User: The target is the magnesium and cobalt efflux protein CorC.

Target sequence: MAPPVSEPQPGRPARAGDKAAPHADKAGDRRSLFERVVEFLSPGPDSKDELIETLADAELRELIEPESRIMLEGVLRMADMTAGDVMVAAPRMDLLDIGAPYDELLEVVIDTGHSRFPVYDGERDNVIGILMAKDLLKLHRAPELNLRALLRPAVFVPETKGLNELLRDFRSNRNHLAIVIDEFGKTAGLITIEDVLEEIVGEIEDEFDDKDHASGVFTLADGSQRVAGDAGIAEVNAVFDTTLPEDDFDTIGGLVAHELGRVMRRGETVDVGGLRFAVMLARGGAVRWFKVTRADGPPPASPPEA

Starting minibinder: MDMSAAEYIRRLFELYIKVKRAKKDGDDDFDDVVEELQDELDDAFDYADENNDDELFFFVMVIEYALNKIIRQ

The two are predicted to dock like this:
Amino acid sequence: MAPPVSEPQPGRPARAGDKAAPHADKAGDRRSLFERVVEFLSPGPDSKDELIETLADAELRELIEPESRIMLEGVLRMADMTAGDVMVAAPRMDLLDIGAPYDELLEVVIDTGHSRFPVYDGERDNVIGILMAKDLLKLHRAPELNLRALLRPAVFVPETKGLNELLRDFRSNRNHLAIVIDEFGKTAGLITIEDVLEEIVGEIEDEFDDKDHASGVFTLADGSQRVAGDAGIAEVNAVFDTTLPEDDFDTIGGLVAHELGRVMRRGETVDVGGLRFAVMLARGGAVRWFKVTRADGPPPASPPEA
Amino acid sequence: MDMSAAEYIRRLFELYIKVKRAKKDGDDDFDDVVEELQDELDDAFDYADENNDDELFFFVMVIEYALNKIIRQ
Repeated sequence: MAPPVSEPQPGRPARAGDKAAPHADKAGDRRSLFERVVEFLSPGPDSKDELIETLADAELRELIEPESRIMLEGVLRMADMTAGDVMVAAPRMDLLDIGAPYDELLEVVIDTGHSRFPVYDGERDNVIGILMAKDLLKLHRAPELNLRALLRPAVFVPETKGLNELLRDFRSNRNHLAIVIDEFGKTAGLITIEDVLEEIVGEIEDEFDDKDHASGVFTLADGSQRVAGDAGIAEVNAVFDTTLPEDDFDTIGGLVAHELGRVMRRGETVDVGGLRFAVMLARGGAVRWFKVTRADGPPPASPPEA
Repeated sequence: MDMSAAEYIRRLFELYIKVKRAKKDGDDDFDDVVEELQDELDDAFDYADENNDDELFFFVMVIEYALNKIIRQ
């Protein structure tokens, strides 16, 4: 007896009236399409934009998981970047002064929470080594130790260093941080392996921890708003009925940093465009989350006048 | 004779999703799935090195970092 001729649509999820029956689990079709999409990782740079569009389409057609798309897209975007594109720029670096007293060094380490710090001598541009935050315990237990003796050699790379090559070098040489130098040999910034990887991985965690965080704005229980640093300015304007400038900046974090002239630290507050931005979390030289209220609320209490 | 870059990426994603689900659900096989992913990561690193595939190498580093965060909580 010949097999029946009627078949479901190949690779089509049963969306309309068919039900997403067990046939939506046709891993072979999903894996075949997924394999073809990923094989574009071999082509040159011009094909990567096409691959990113293909990955987005595959996710919309439910052929790959959202985590998979985010990781692949993140890797593809960053693979064409250089150290200069992703570094923490020199004005935003958290540095330690070789000449500072122990208590001052400790306060910087505690306040910033970094594991590794460039150390400078005299001018901030003169980086002489890297201090591991944990090695400050050695200075505390043996104050006669020389801070210079605890420094590790700094690794220097040009701004034009390709990110893929840099990350492979970091893993091969067991380095975690490089100082980025410009064409004149001056400090342009720093880059860490963890910050680059965390940008991709943290995006996945944020998305799956809060499915509605795609908007970048949500209301806290006290009525204030939590705003992602990478939220679009147009979204912020729509939610708060404000007119923050949208033309010169992509994100609310970028706008706020420009108005202040620096990236804010956790716990700092600034008023911009009728809104009060308080930093809840900053990571990788950027604010990740703001708590936003209207600036026409009561100001923080002032100390009494003398 | 082996797996292509695409096959490694597919396998790594499958195992990574299994690890996340095992962690979330508190499954008794969490350690076994973690070990399976760690073994596949080692193979993928070797493959990427042998083929000078920097983009695959980067991707494998991302998965490795993500796994290590899950282990540490």

Everything said here about structures and binding outcomes comes from computational prediction, not measurement.

What happens in the first trial, with binder mutations Ala5→Val and Asn52→Asp?

Reply: The pair scores below the starting design, which remains the incumbent. Ala5 in helix 1 only grazed target Val38, as loop residue Asn52 did target Arg168. The variant cannot be placed reliably on CorC, so contacts do not explain the decline.

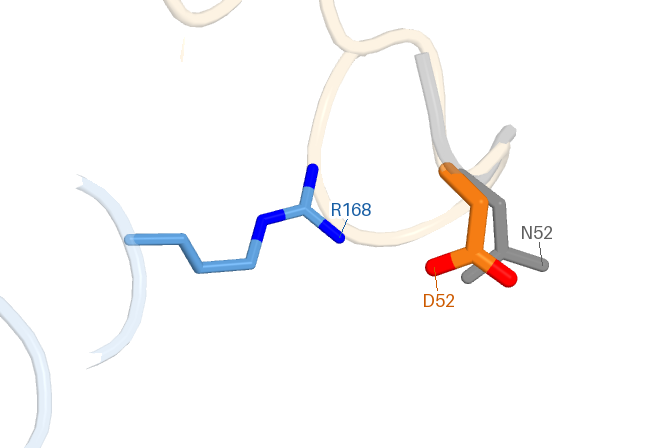
Asn52→Asp overlaid on the earlier pose near Arg168, with the old side chain gray, the new one orange and the target blue. Each close-up shows one of several predicted models, with close polar atoms joined by dashes; the description keeps to bonds found in a majority of the models.

User: What about Phe45→Glu with Tyr65→Gly?

Reply: The modelled interface deteriorates sharply, and the pair is dropped. Phe45 in helix 2 lay against target Arg171. Tyr65 in helix 3 covered target Glu194, Leu197, Glu198 and Val201, hydrogen bonding to Glu198. No dependable pose emerges for the variant. Glycine removes that broad surface and may loosen the helix, though this trial cannot separate the mutations.

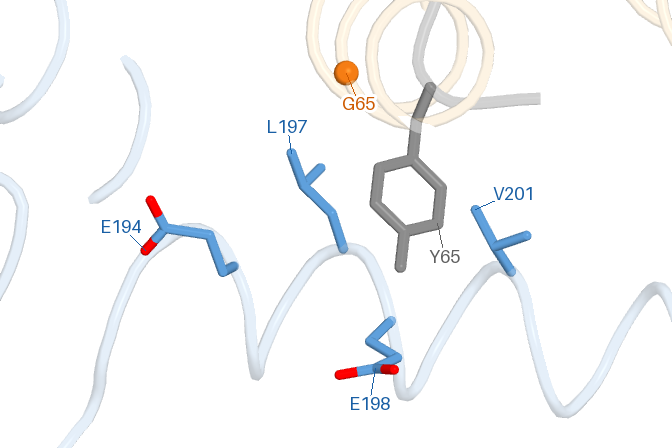
Tyr65→Gly beside target Glu194, Leu197, Glu198 and Val201.

User: How do Ile17→Ser and Ile63→Val fare?

Reply: They are expected to help, and both are kept. In helix 1, Ile17 had no consistent partner, while serine brushes target Glu65. In helix 3, valine touches target Met71 more lightly than Ile63 did. The binder shifts, and its Phe13 loses Met71. These contacts offer no clear reason for the gain.

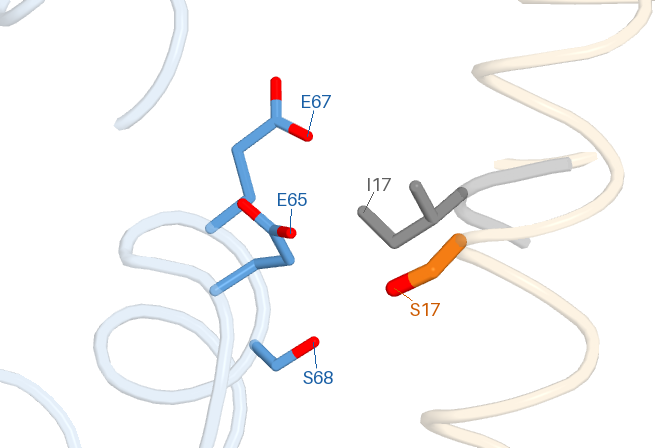
Ile17→Ser near target Glu65, Glu67 and Ser68.

User: And Phe45→Glu alone?

Reply: It scores above the incumbent and is carried forward. The pose shifts, and the ring's contact with target Arg171 gives way to a salt bridge, plausibly a better match for that positive charge. This points to losing binder Tyr65 as the earlier problem, although the background design differs.

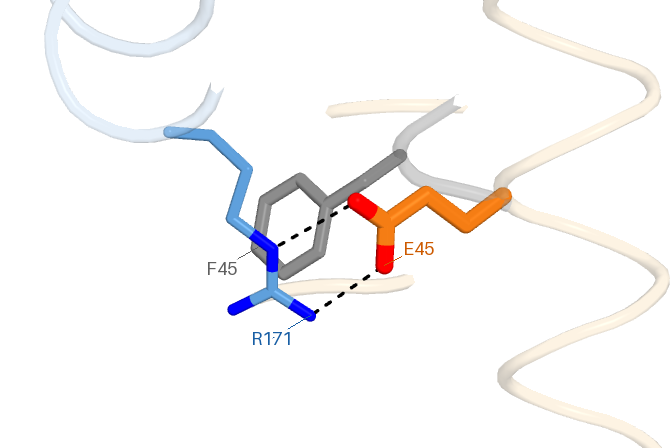
Phe45→Glu beside target Arg171.

User: What does Ala66→Pro do?

Reply: It is expected to hurt badly, so alanine stays. Ala66 sat against target Val201, whereas proline only skims target Met71. The binder moves, separating its Tyr16, Asp54 and Phe58 from target Glu67, Asn164 and Val196, respectively. Proline cannot donate a backbone hydrogen bond and probably distorts helix 3.

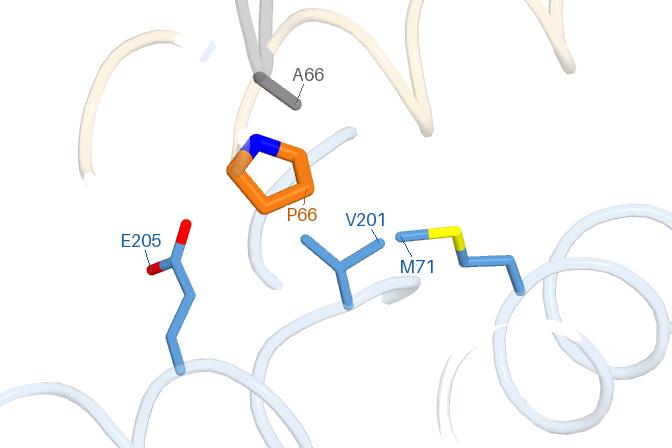
Ala66→Pro with target Met71, Val201 and Glu205.

User: How about Phe13→Asn with Asp49→Trp?

Reply: The modelled interface deteriorates, and neither is kept. Phe13 in helix 1 touched target Phe34, Ser68 and Leu72; asparagine retains only Ser68, with a hydrogen bond. In helix 2, tryptophan trades Asp49's salt bridge to target Arg168 for contact with target Gln9 and Ser172. The shifted pose adds packing elsewhere, but the lost nonpolar contact, charge pairing or both may matter more.

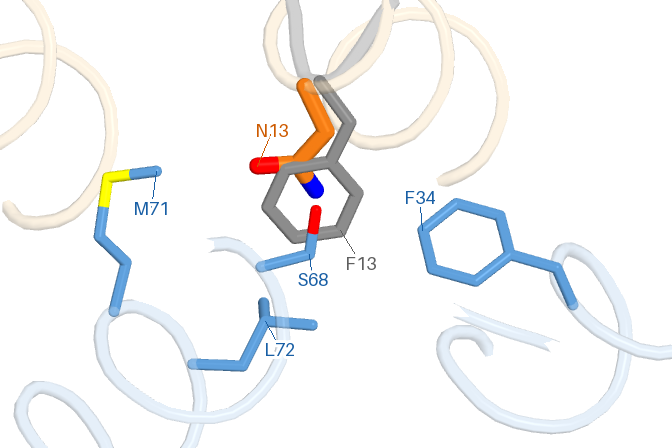
Phe13→Asn, with the old binder overlaid on the new pose, near target Phe34, Ser68, Met71 and Leu72.

User: And Phe13→Leu with Lys20→Arg?

Reply: This pair scores above the incumbent and replaces it. Leucine keeps the ring's partners and adds target Met71. Further along helix 1, arginine preserves the salt bridge to target Glu67 and lies against both it and target Phe208. Binder Ser17 gains a hydrogen bond to Glu67, while binder Phe59 loses its packing against target Val75. Either mutation could be improving the fit.

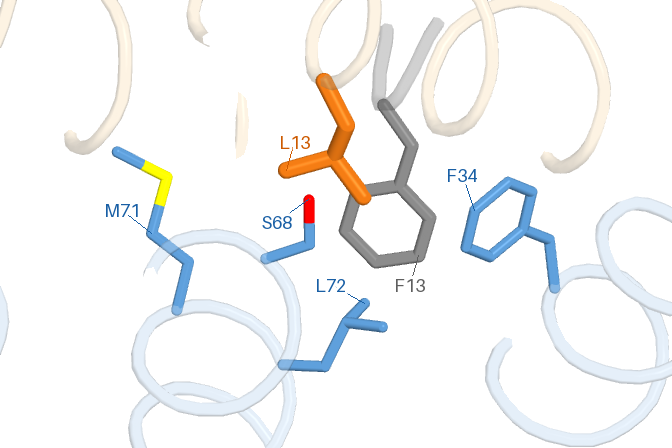
Phe13→Leu among target Phe34, Ser68, Met71 and Leu72.

User: What comes of Asp54→Leu?

Reply: The modelled interface improves, and leucine is kept. Early in helix 3, Asp54 formed a salt bridge with target Arg168. Leucine rests against both Arg168 and target Asn164, while binder Asp53 loses a backbone hydrogen bond to Arg168. Broader packing apparently outweighs those polar interactions here.

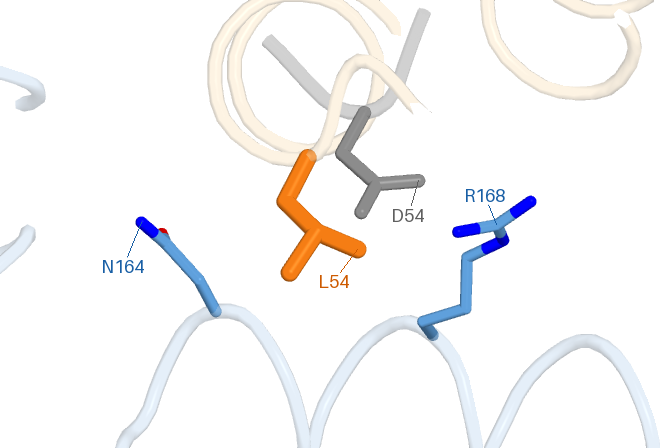
Asp54→Leu beside target Asn164 and Arg168.

User: What about Ala6→Gly with Leu13→Met?

Reply: They score level with the incumbent, which stays. In helix 1, glycine retains little of alanine's contact with target Val38. Methionine keeps target Phe34, Ser68 and Leu72 but loses Met71, which binder Phe59 picks up. Position 13 seems to accept different nonpolar side chains.

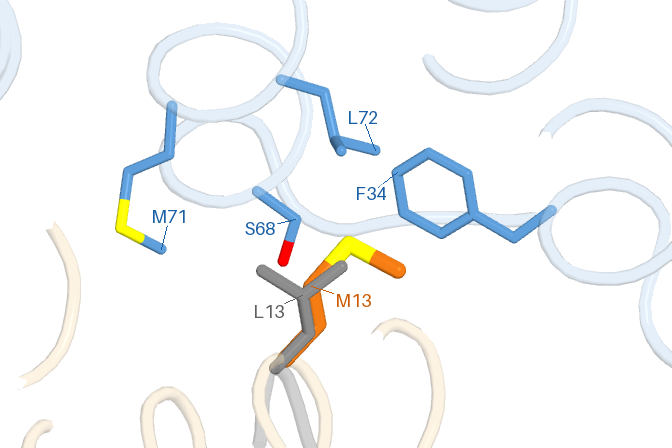
Leu13→Met among target Phe34, Ser68, Met71 and Leu72.

User: How does the trial of Leu56→Phe and Phe59→Leu go?

Reply: These helix 3 mutations are expected to help, and both join the incumbent. Phe59 only brushed target Met71, Leu72 and Val75, whereas leucine settles against them. Neither residue at 56 engages CorC consistently. A better fit to this hydrophobic patch is the likelier explanation, but Leu59 is not tested alone.

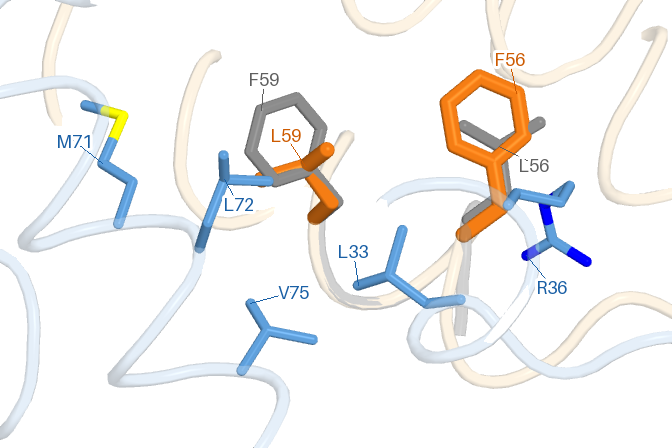
Phe59→Leu and Leu56→Phe, with the old binder overlaid on the new pose, near target Leu33, Arg36, Met71, Leu72 and Val75.

User: And Arg21→Gln with Asn51→Leu?

Reply: The variant scores below the incumbent and is set aside. Glutamine loses the faint contact between Arg21 in helix 1 and target Glu65. Position 51 in helix 2 has no stable partner either way, and binder Met61 loses target Arg171. Removing a positive charge near Glu65 may contribute, but the cause is unclear.

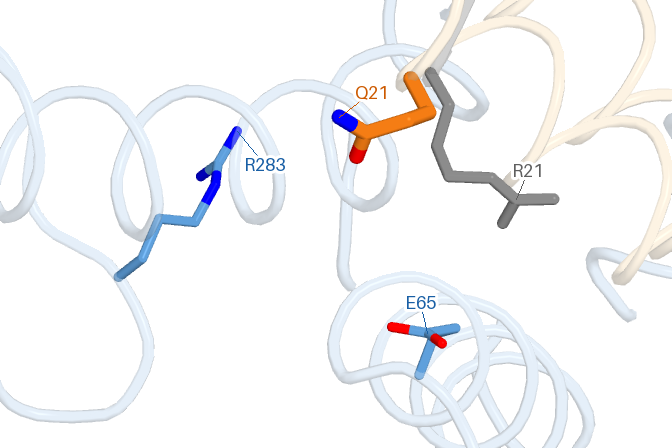
Arg21→Gln near target Glu65 and Arg283.

User: What does Ala6→Leu do?

Reply: It is expected to make little difference, so alanine stays. Ala6 has no lasting contact in the incumbent, while leucine reaches target Arg36 and Phe40. Binder Glu55 gains a hydrogen bond to the backbone of target Leu33, but binder Met61 loses target Arg171. These changes may cancel.

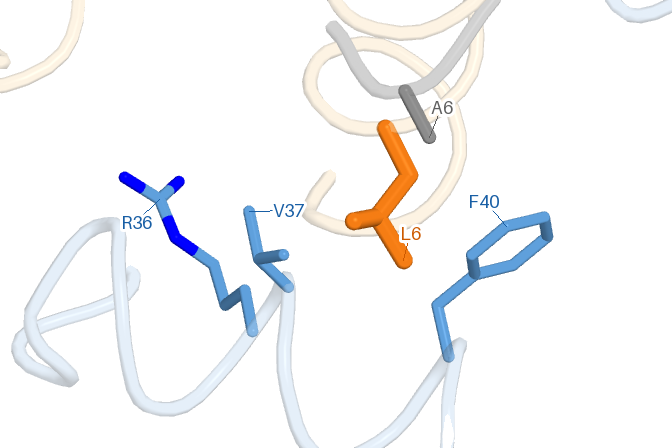
Ala6→Leu near target Arg36, Val37 and Phe40.

User: How about Ala5→Glu with Tyr16→Phe?

Reply: The modelled interface holds about steady, and neither is adopted. Glutamate gives the previously unengaged position 5 a salt bridge to target Arg36. In helix 1, phenylalanine lies against target Glu67 and Met71 as tyrosine did. Binder Lys69 loses its packing against target Glu205.

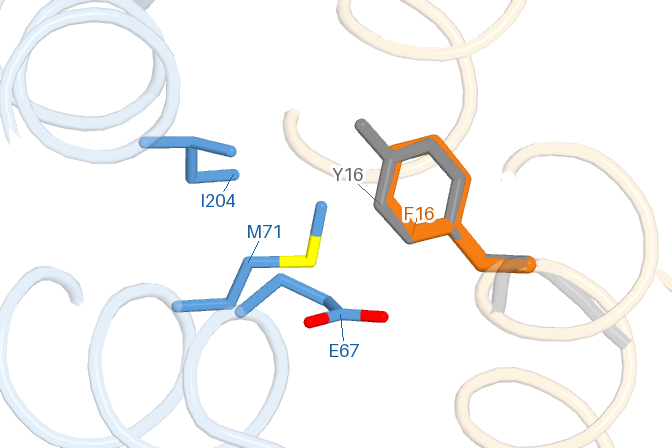
Tyr16→Phe, with the old binder overlaid on the new pose, near target Glu67, Met71 and Ile204.

User: And Met1→Ser with Tyr16→Phe?

Reply: The result is roughly a tie, leaving the incumbent in place. Neither residue at the binder's N terminus holds onto CorC. Phe16 again keeps tyrosine's partners, and Lys69 loses the same packing. Both trials suggest that Tyr16's hydroxyl is dispensable.

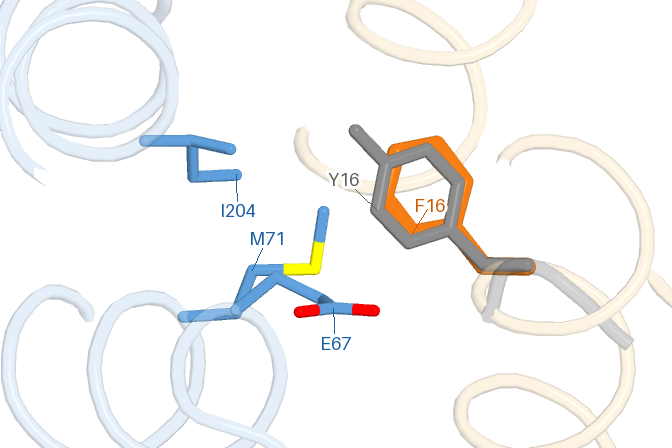
Tyr16→Phe beside target Glu67, Met71 and Ile204.

User: Which design is best overall, and what does CorC want from a binder?

Reply: The incumbent scores far above the start, with a confidently predicted interface. It carries Phe13→Leu, Ile17→Ser, Lys20→Arg, Phe45→Glu, Asp54→Leu, Leu56→Phe, Phe59→Leu and Ile63→Val.

Final sequence: MDMSAAEYIRRLLELYSKVRRAKKDGDDDFDDVVEELQDELDDAEDYADENNDLEFFFLVMVVEYALNKIIRQ

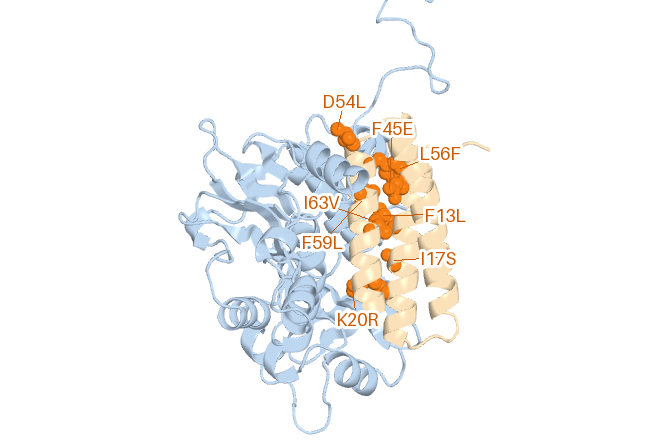
The final complex, with the target pale blue, the binder pale orange and mutated side chains as orange spheres.

The predictions favor a hydrophobic face on binder helix 3. Its Phe58, Leu59, Met61, Val62 and Val63 cover a patch including target Met71, Leu72, Val75, Leu167, Leu197 and Ile200, while its large Tyr65 and small Ala66 meet target Val201. On helix 1, they favor a nonpolar residue at 13 and accept either aromatic ring tried at 16, with Ser17 and Arg20 facing target Glu67.

Complementary charges surround this core. Binder Glu45 and Glu64 pair with target Arg171, binder Asp49 with target Arg168, and binder Lys69 with target Glu198 and Glu205. At binder position 54, however, leucine is preferred to a salt bridge.

The predictions argue against proline at 66 and, less certainly because the mutations came in pairs, glycine at 65, asparagine at 13 and tryptophan at 49. Extra contacts from positions 5 and 6 bring no evident gain in predicted binding.